Mutating a minibinder against a Uma2 family endonuclease

The target is a Uma2 family endonuclease from Saccharopolyspora.

Target sequence: MSIDLGGRRFTVQDLEAFPEDGRRYELVDGELLVGPVPGWPHQEALGALFVQLHRASPPECRVLSAPFAVRQDLWTELRPDILVARYTDLTMRSLRAAPVLAVEVASPSSRLNDISLRKAAHARLGTQHFWLVDPDLEVPSVTAWELVGGSDYQRVARVVGDELFEPERPFPVRFAPVDLVAGLRP

Starting binder sequence: GPEYPLSPSERRALRKVLDAIAAPGATPHRREKLRQLLAQIADRAQARAEAGLGPEYDPPLDFDDDLEQ

Here is the predicted structure of the unmutated complex.
């Protein structure tokens, strides 16, 4: 009987071997996920949201963006588009605790399965707040989930277009989805 | 964009390339050439996803000659 010695799970050290080609390389329980190089519309919407969060963030928190890593263990490392973390949880190059908030900014080609995998990984990690931003030019939206009972996300908000997004947690923030896509309009 | 899970052939090739990169005695030049193979694996997974195909579409991946260099 032979044993497949090449079958060990991929680790965070394996991610370091990849070239810096602009792709997002992540691990979920030893499974490699490869994300595309983001286009300028994704970057524009991300930047607009980053400004909103940075302005609203309390002094004990920091707002960071990909490629900054959230490293749970040897087999799971996530790189959310935006994260909010307590300052005291940060190391120079990674976050080894659950962020307070993780945000994903969808691209036109995003699939619900892709977002579900990332949200599930964040739930296991203990990320209290998860937001999905869809920067669709016609019908932009923000959807927010909050971790309930330590293991499951409950959708706590969904706003569309010019509706105000006004969560109290993780800290008060106020904007409309259209504010995030203003830079995408000619 | 969507995430690109790797196919079974890509996961096996990735493991072999990563092991070669980590091997004691690999020169910096050899490691750089091996890293280019990692990019090719990512390119293949991306092309499959862009064609609307899942990881079950998995034609043979031929890196054996590259790994022997």
């Amino acid at each position: 009987m032979s044993i497949d010695l090449g079958g060990r799970r991929f680790t965070v050290q394996d991610l370091e071997a990849f070239p810096e080609d602009g792709r997002r390389y992540e691990l979920v329980d030893g499974e490699l996920l490869v994300g595309p190089v983001p286009g300028w519309p994704h970057q524009e919407a991300l930047g607009a949201l980053f400004v909103q969060l940075h302005r609203a963030s309390p002094p004990e928190c920091r707002v960071l963006s990909a490629p900054f890593a959230v490293r749970q263990d040897l087999w799971t490392e996530l790189r959310p588009d935006i994260l909010v973390a307590r300052y005291t949880d940060l190391t120079m190059r990674s976050l080894r605790a659950a962020p307070v908030l993780a945000v994903e900014v969808a691209s036109p080609s995003s699939r619900l399965n892709d977002i579900s995998l990332r949200k599930a990984a964040h739930a296991r990690l203990g990320t209290q707040h998860f937001w999905l931003v869809d920067p669709d030019l016609e019908v932009p939206s923000v959807t927010a989930w909050e971790l309930v009972g330590g293991s499951d996300y409950q959708r706590v908000a969904r706003v569309v277009g010019d509706e105000l997004f006004e969560p109290e947690r993780p800290f008060p923030v106020r904007f409309a989805p259209v504010d995030l896509v203003a830079g995408l309009r000619p | 964009g969507p995430e690109y899970p790797l196919s079974p052939s890509e996961r096996r090739a990735l493991r072999k390339v990563l092991d070669a990169i980590a091997a004691p005695g690999a020169t910096p030049h050899r490691r750089e050439k091996l890293r280019q193979l990692l990019a090719q694996i990512a390119d293949r997974a991306q092309a499959r996803a862009e064609a609307g195909l899942g990881p079950e579409y998995d034609p043979p991946l031929d890196f054996d000659d590259d790994l022997e260099q």

Every structure and every verdict on binding here is a computed prediction, not a measurement.

Q: What does p.Arg35Val, in the binder's second helix, do to the starting design?

A: It is expected to hurt badly. Arg35 rests against target Ala17, and with valine the binder cannot be placed reliably. A short, branched side chain may lack the reach or suit the helix poorly.

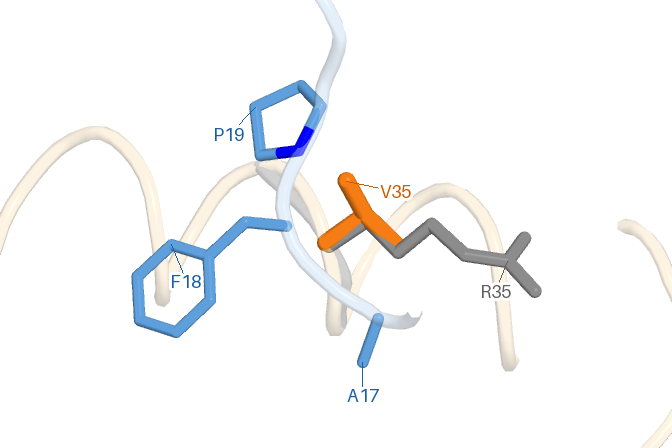
Binder p.Arg35Val overlaid on the earlier pose near target Ala17, Phe18 and Pro19, with the old side chain gray, the new orange and target residues blue. In every panel, a dashed line is a polar contact in that particular model; the text goes by what most predictions agree on, which may be fewer bonds.

Q: How does a variant fare with p.Leu6Ile in the opening loop and p.Leu38Phe and p.Asp43Glu in the second helix?

A: Predicted binding is about the same. Ile6 keeps leucine's contact with target Leu32, and Glu43 keeps the salt bridge to target Arg23. Residue 38 moves from target Ala17 and Phe18 to Phe18, Pro19 and Tyr25. Each mutation preserves hydrophobicity or charge, which may explain the tolerance. The starting design remains the current lead.

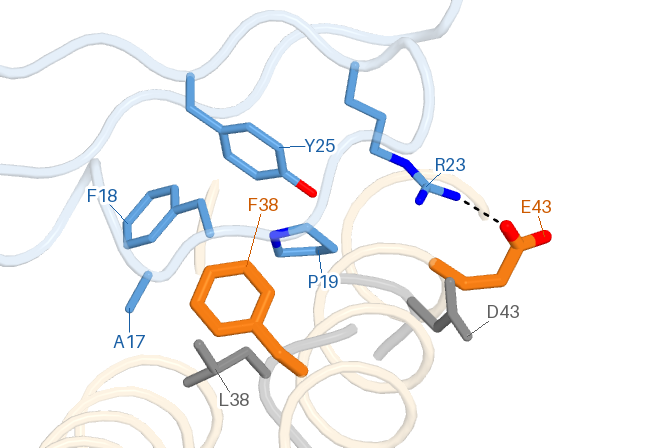
Binder p.Leu38Phe and p.Asp43Glu with target Phe18, Pro19, Arg23 and Tyr25.

Q: What if p.Asp43Gln removes that negative charge?

A: Little difference is expected. The salt bridge to target Arg23 becomes a hydrogen bond, and binder Gln46 gains contact with target Pro36. A neutral polar partner seems to serve the arginine adequately.

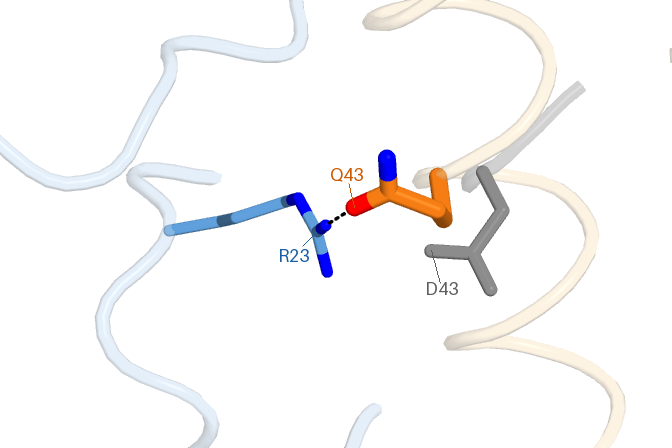
Binder p.Asp43Gln beside target Arg23.

Q: What follows from p.Ile21Met in the first helix, with p.Arg35Ile and p.Ala42Asp in the second?

A: Together they are expected to hurt severely. In the current lead, Ile21 grazes target Ala17, Arg35 lies against it, and Ala42 meets target Arg23. The variant has no dependable placement. Another branched residue at 35 or a partly buried charge at 42 could be responsible.

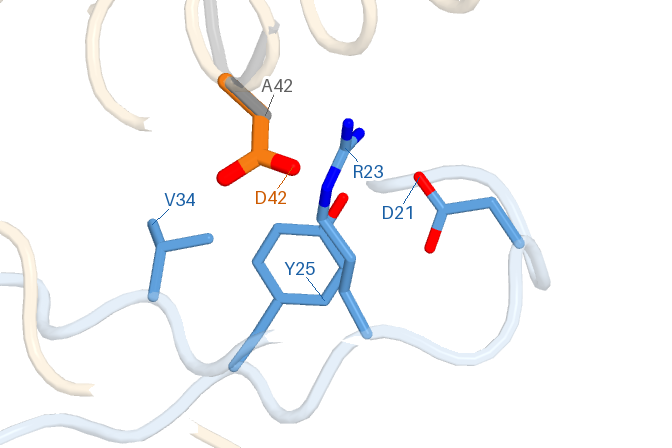
Binder p.Ala42Asp overlaid on the earlier pose, with target Asp21, Arg23, Tyr25 and Val34.

Q: And p.Arg11Tyr, in the first helix?

A: This mutation is expected to hurt. Arg11 lies along target Phe10 and forms a salt bridge with target Glu31. Tyrosine cannot supply that charge, but the variant's position is too uncertain to establish the cause.

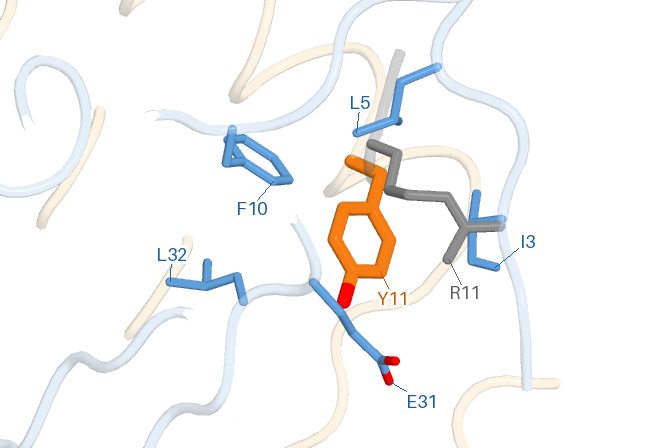
Binder p.Arg11Tyr with target Phe10, Glu31 and Leu32.

Q: Suppose the opening loop takes p.Pro2Gln and the first helix takes p.Leu14Thr and p.Leu18Asn. What then?

A: The set is expected to hurt a great deal. Pro2 only skims the target, whereas Leu14 covers target Phe10 and Phe18, and Leu18 meets target Phe10 and Asp14. No trustworthy complex emerges afterward. Smaller, polar replacements plausibly leave those aromatic rings without a hydrophobic partner.

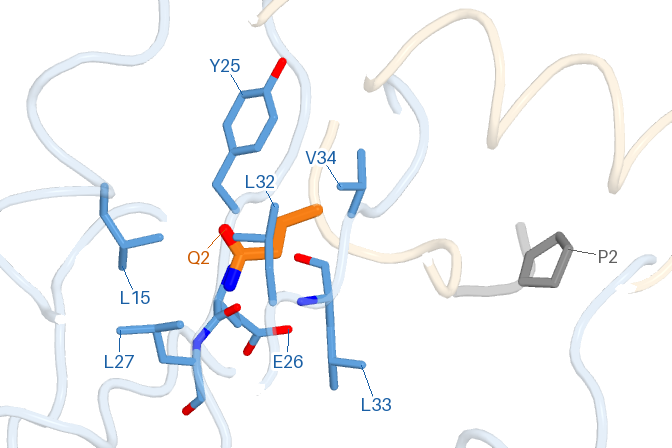
Binder p.Pro2Gln overlaid on the earlier pose, with target Tyr25, Glu26, Leu33 and Val34.

Q: What does p.Ala42Val do in the second helix?

A: It is expected to help greatly. Alanine reaches only target Arg23, while valine also reaches Phe18 and Tyr25, and binder Leu18 gains contact with target Phe18. The added methyl groups probably fill spare room beside the rings. This variant becomes the current lead.

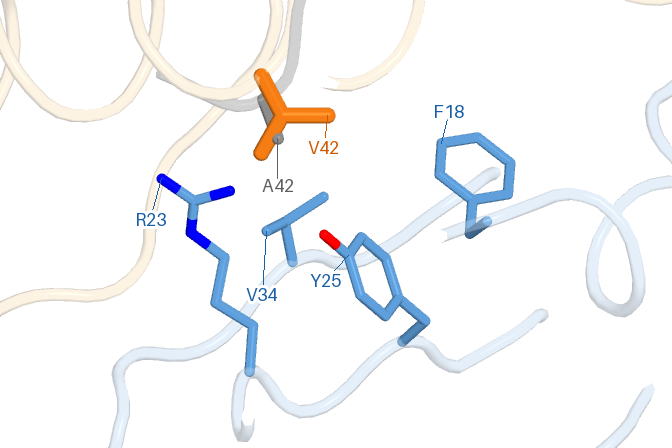
Binder p.Ala42Val among target Phe18, Arg23, Tyr25 and Val34.

Q: With Val42 in place, what comes of p.Glu3Met, p.Pro24Asn and p.Ala26Met?

A: The combination is expected to hurt. Glu3, in the opening loop, forms salt bridges with target Arg24 and Arg118. Met3 trades them for packing against target Leu33, Asp114 and Arg118, with a backbone hydrogen bond to Asp114. Binder residues 24, in the first helix, and 26, in the following loop, have no lasting target contact before or after. The lost bridges may matter, but that mutation is not isolated.

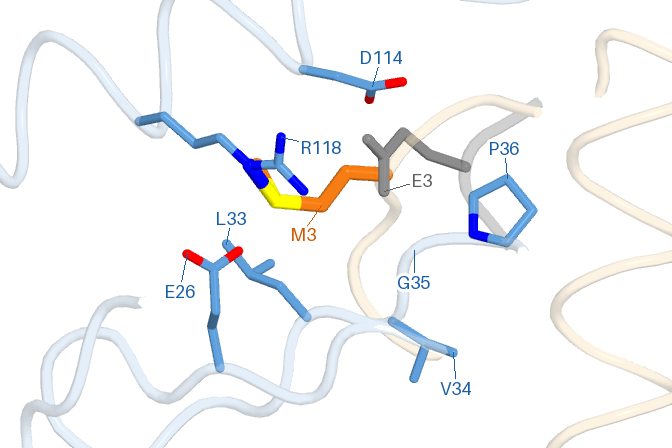
Binder p.Glu3Met with target Leu33, Asp114 and Arg118.

Q: What about reversing the charge with p.Glu3Lys?

A: That is expected to hurt sharply. The salt bridges disappear, lysine only brushes target Val34, Arg111 and Asp114, and binder Tyr4 loses its backbone hydrogen bond to target Val34. Repulsion from the target's arginines probably dislodges the loop.

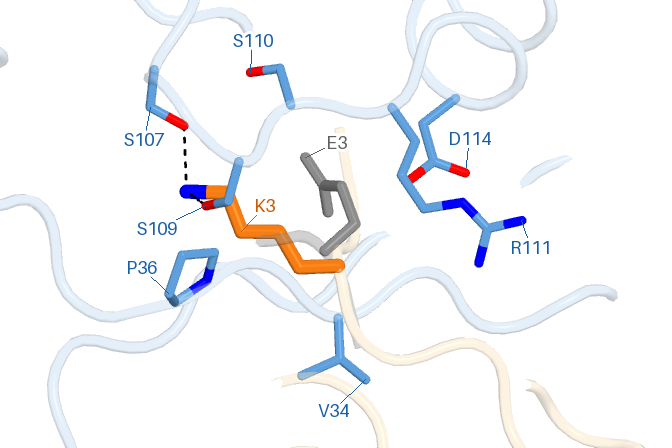
Binder p.Glu3Lys near target Val34, Arg111 and Asp114.

Q: One residue along, what is the effect of p.Tyr4Phe?

A: It is expected to be roughly neutral. Phenylalanine keeps the backbone hydrogen bond to target Val34 and the packing against Val34 and Pro36, though not Gly35. The hydroxyl appears dispensable, and the current lead stays as it is.

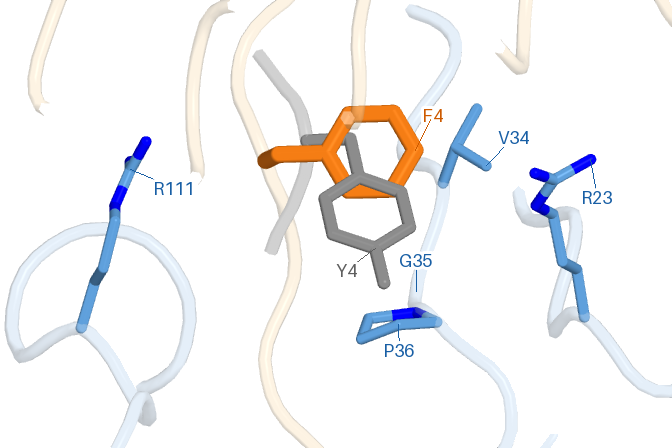
Binder p.Tyr4Phe beside target Val34, Gly35 and Pro36.

Q: How do p.Glu3Met and p.Pro24Asn fare alongside p.Ala20Lys in the first helix?

A: This variant is expected to help substantially, and it becomes the current lead. The binder shifts, and in place of glutamate's salt bridges, Met3 lies across the target's strands at Arg24, Tyr25, Glu26, Leu33 and Val34, also touching Arg118. The backbone of binder Gly1 gains hydrogen bonds to target Asp81, Val105 and Arg118, while binder Tyr4, Leu14 and Leu38 give up some packing.

The earlier Met3 variant differs only in carrying p.Ala26Met instead of p.Ala20Lys. Residues 20, 24 and 26 make no persistent target contact, so direct contacts do not explain why the loop settles differently, and methionine alone cannot take the credit.

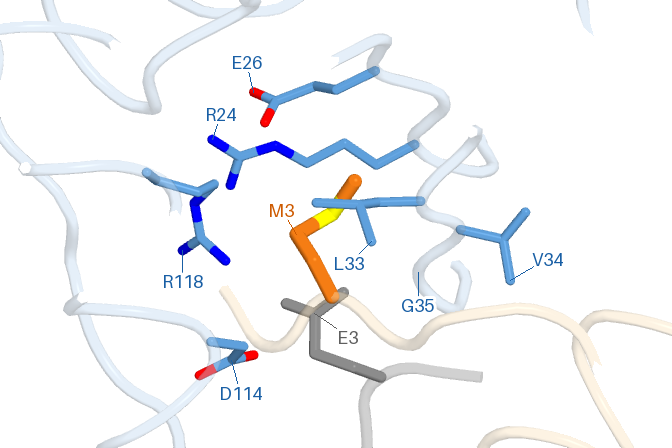
Binder p.Glu3Met with target Arg24, Glu26, Leu33, Val34 and Arg118.

Q: What happens with p.Met3Asn, plus p.Pro8Trp and p.Asp19Tyr in the first helix?

A: They are expected to hurt heavily. Asn3 leaves the target's strands and merely grazes target Asn113, and Trp8 loses proline's contact with target Leu5. Tyr19 exchanges a salt bridge to target Arg8 for contact with target Ile3. Losing methionine's broad packing is a likely contributor.

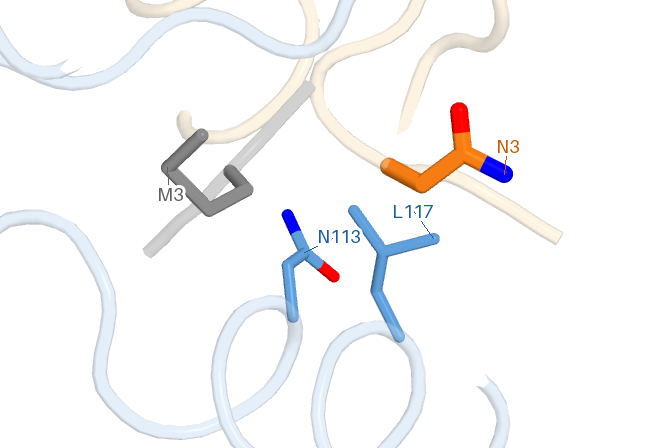
Binder p.Met3Asn near target Asn113 and Leu117, with the old binder overlaid on the new pose.

Q: Where do p.Leu6Asp, p.Leu38Val and p.Ile41Val take the design?

A: These mutations are expected to hurt badly. The binder sits differently, with residue 6 leaving target Leu32 and Val34 for Ile3. Val38 keeps target Phe18 and Pro19 but loses Tyr25, and residue 41, in the second helix, skims target Met1 and Ile3 instead of Val34. Both a charge facing a hydrophobic strand and a shorter residue 38 could contribute.

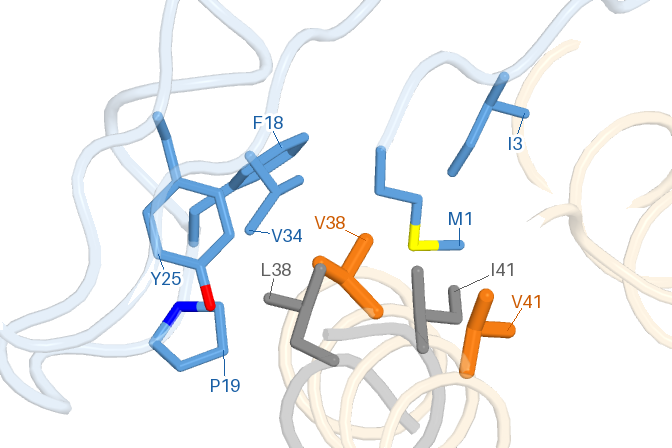
Binder p.Leu38Val and p.Ile41Val with target Ile3, Phe18, Pro19 and Tyr25.

Q: What does p.Pro5Trp do in the opening loop?

A: No real change in binding is expected. Proline hardly reaches target Leu32 and Leu33, while tryptophan rests against target Glu31, Leu33 and Leu117. The added contact may be offset by losing proline's rigidity. The mutation is not carried forward.

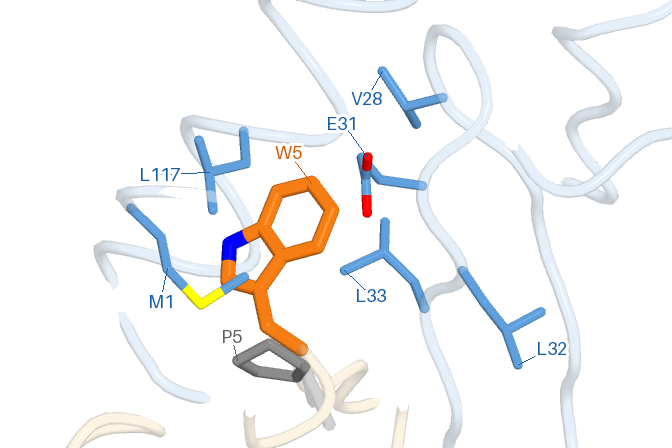
Binder p.Pro5Trp with target Glu31, Leu32, Leu33 and Leu117.

Q: And p.Leu38Ala on its own?

A: It is expected to hurt severely. Leucine spans target Phe18, Pro19 and Tyr25, but alanine reaches only Phe18. The opening loop also rearranges, and binder Gly1 loses its hydrogen bonds to target Asp81 and Val105. Given the phenylalanine and valine variants, position 38 seems to need hydrophobic bulk.

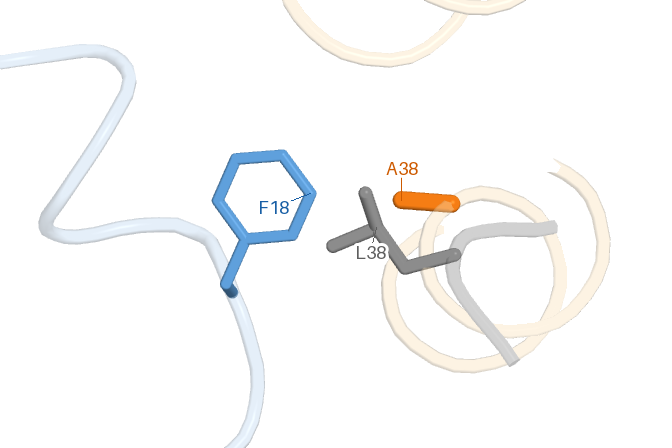
Binder p.Leu38Ala beside target Phe18, with the old binder overlaid on the new pose.

Q: What results from p.Pro2Glu, p.Pro8Leu and p.Arg11Phe?

A: Predicted binding holds about level, and the current lead is retained. Residue 2 keeps target Ser107 and trades Pro36 for a hydrogen bond to Ser110. Residue 8 leaves target Leu5 and just brushes Arg8. Phe11 packs against target Arg8 and Phe10 without arginine's bonds to Glu31 and the Arg8 backbone, and binder Asp19 loses its salt bridge to target Arg8. New contacts, including binder Leu6 on target Phe10, may compensate. Despite the tyrosine result, then, a ring at 11 can be tolerated in some settings.

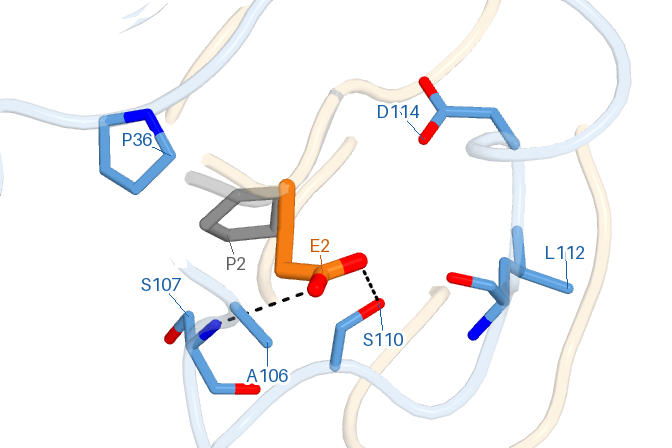
Binder p.Pro2Glu with target Pro36, Ser107 and Ser110.

Q: How does a variant with p.Arg11Met, p.Leu14Lys and p.Val42Leu compare?

A: The trio is expected to hurt greatly. In the current lead, Arg11 and Leu14 both meet target Phe10, and Val42 fits against target Arg23, Val34, Gly35 and Pro36. The variant cannot be positioned with confidence. Lysine may bring charge into a hydrophobic patch, or leucine may overfill the space at 42.

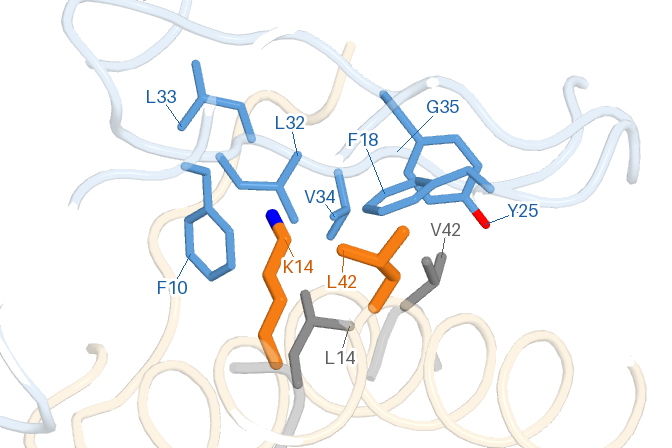
Binder p.Val42Leu and p.Leu14Lys overlaid on the earlier pose, with target Phe10, Phe18, Tyr25 and Val34.

The best design overall carries p.Glu3Met, p.Ala20Lys, p.Pro24Asn and p.Ala42Val. It is predicted to bind far better than the starting design, with a confidently modelled interface.

Final binder sequence: GPMYPLSPSERRALRKVLDKIAANGATPHRREKLRQLLAQIVDRAQARAEAGLGPEYDPPLDFDDDLEQ

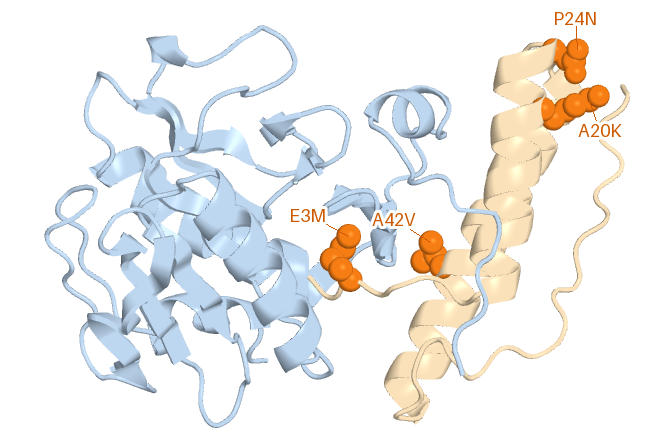
The whole final complex, with the target pale blue, the binder pale orange and side chains that differ from the start as orange spheres.

The predictions favor a binder whose helices cover the target's Phe10, Phe18 and Tyr25 with hydrophobic side chains. The clearest evidence is at binder position 38, which prefers something as large as leucine, and 42, where valine outperforms alanine. Leucines at 14 and 18 also appear to matter, though they change only in combination.

In the opening loop, the predictions favor backbone hydrogen bonds from Gly1 and Tyr4, and a hydrophobic residue 6 against target Leu32. Position 3 can use glutamate to pair with the target's arginines, while the best design lays methionine across the strands, in the company of Lys20 and Asn24. There is more freedom in the side chains at binder positions 4, 5 and 43.

The predictions disfavor lysine at 3, tyrosine at 11, valine at 35 and alanine at 38, each tested alone. With less certainty, they also argue against asparagine at 3, polar or charged residues at 6, 14 and 18, and aspartate or leucine at 42.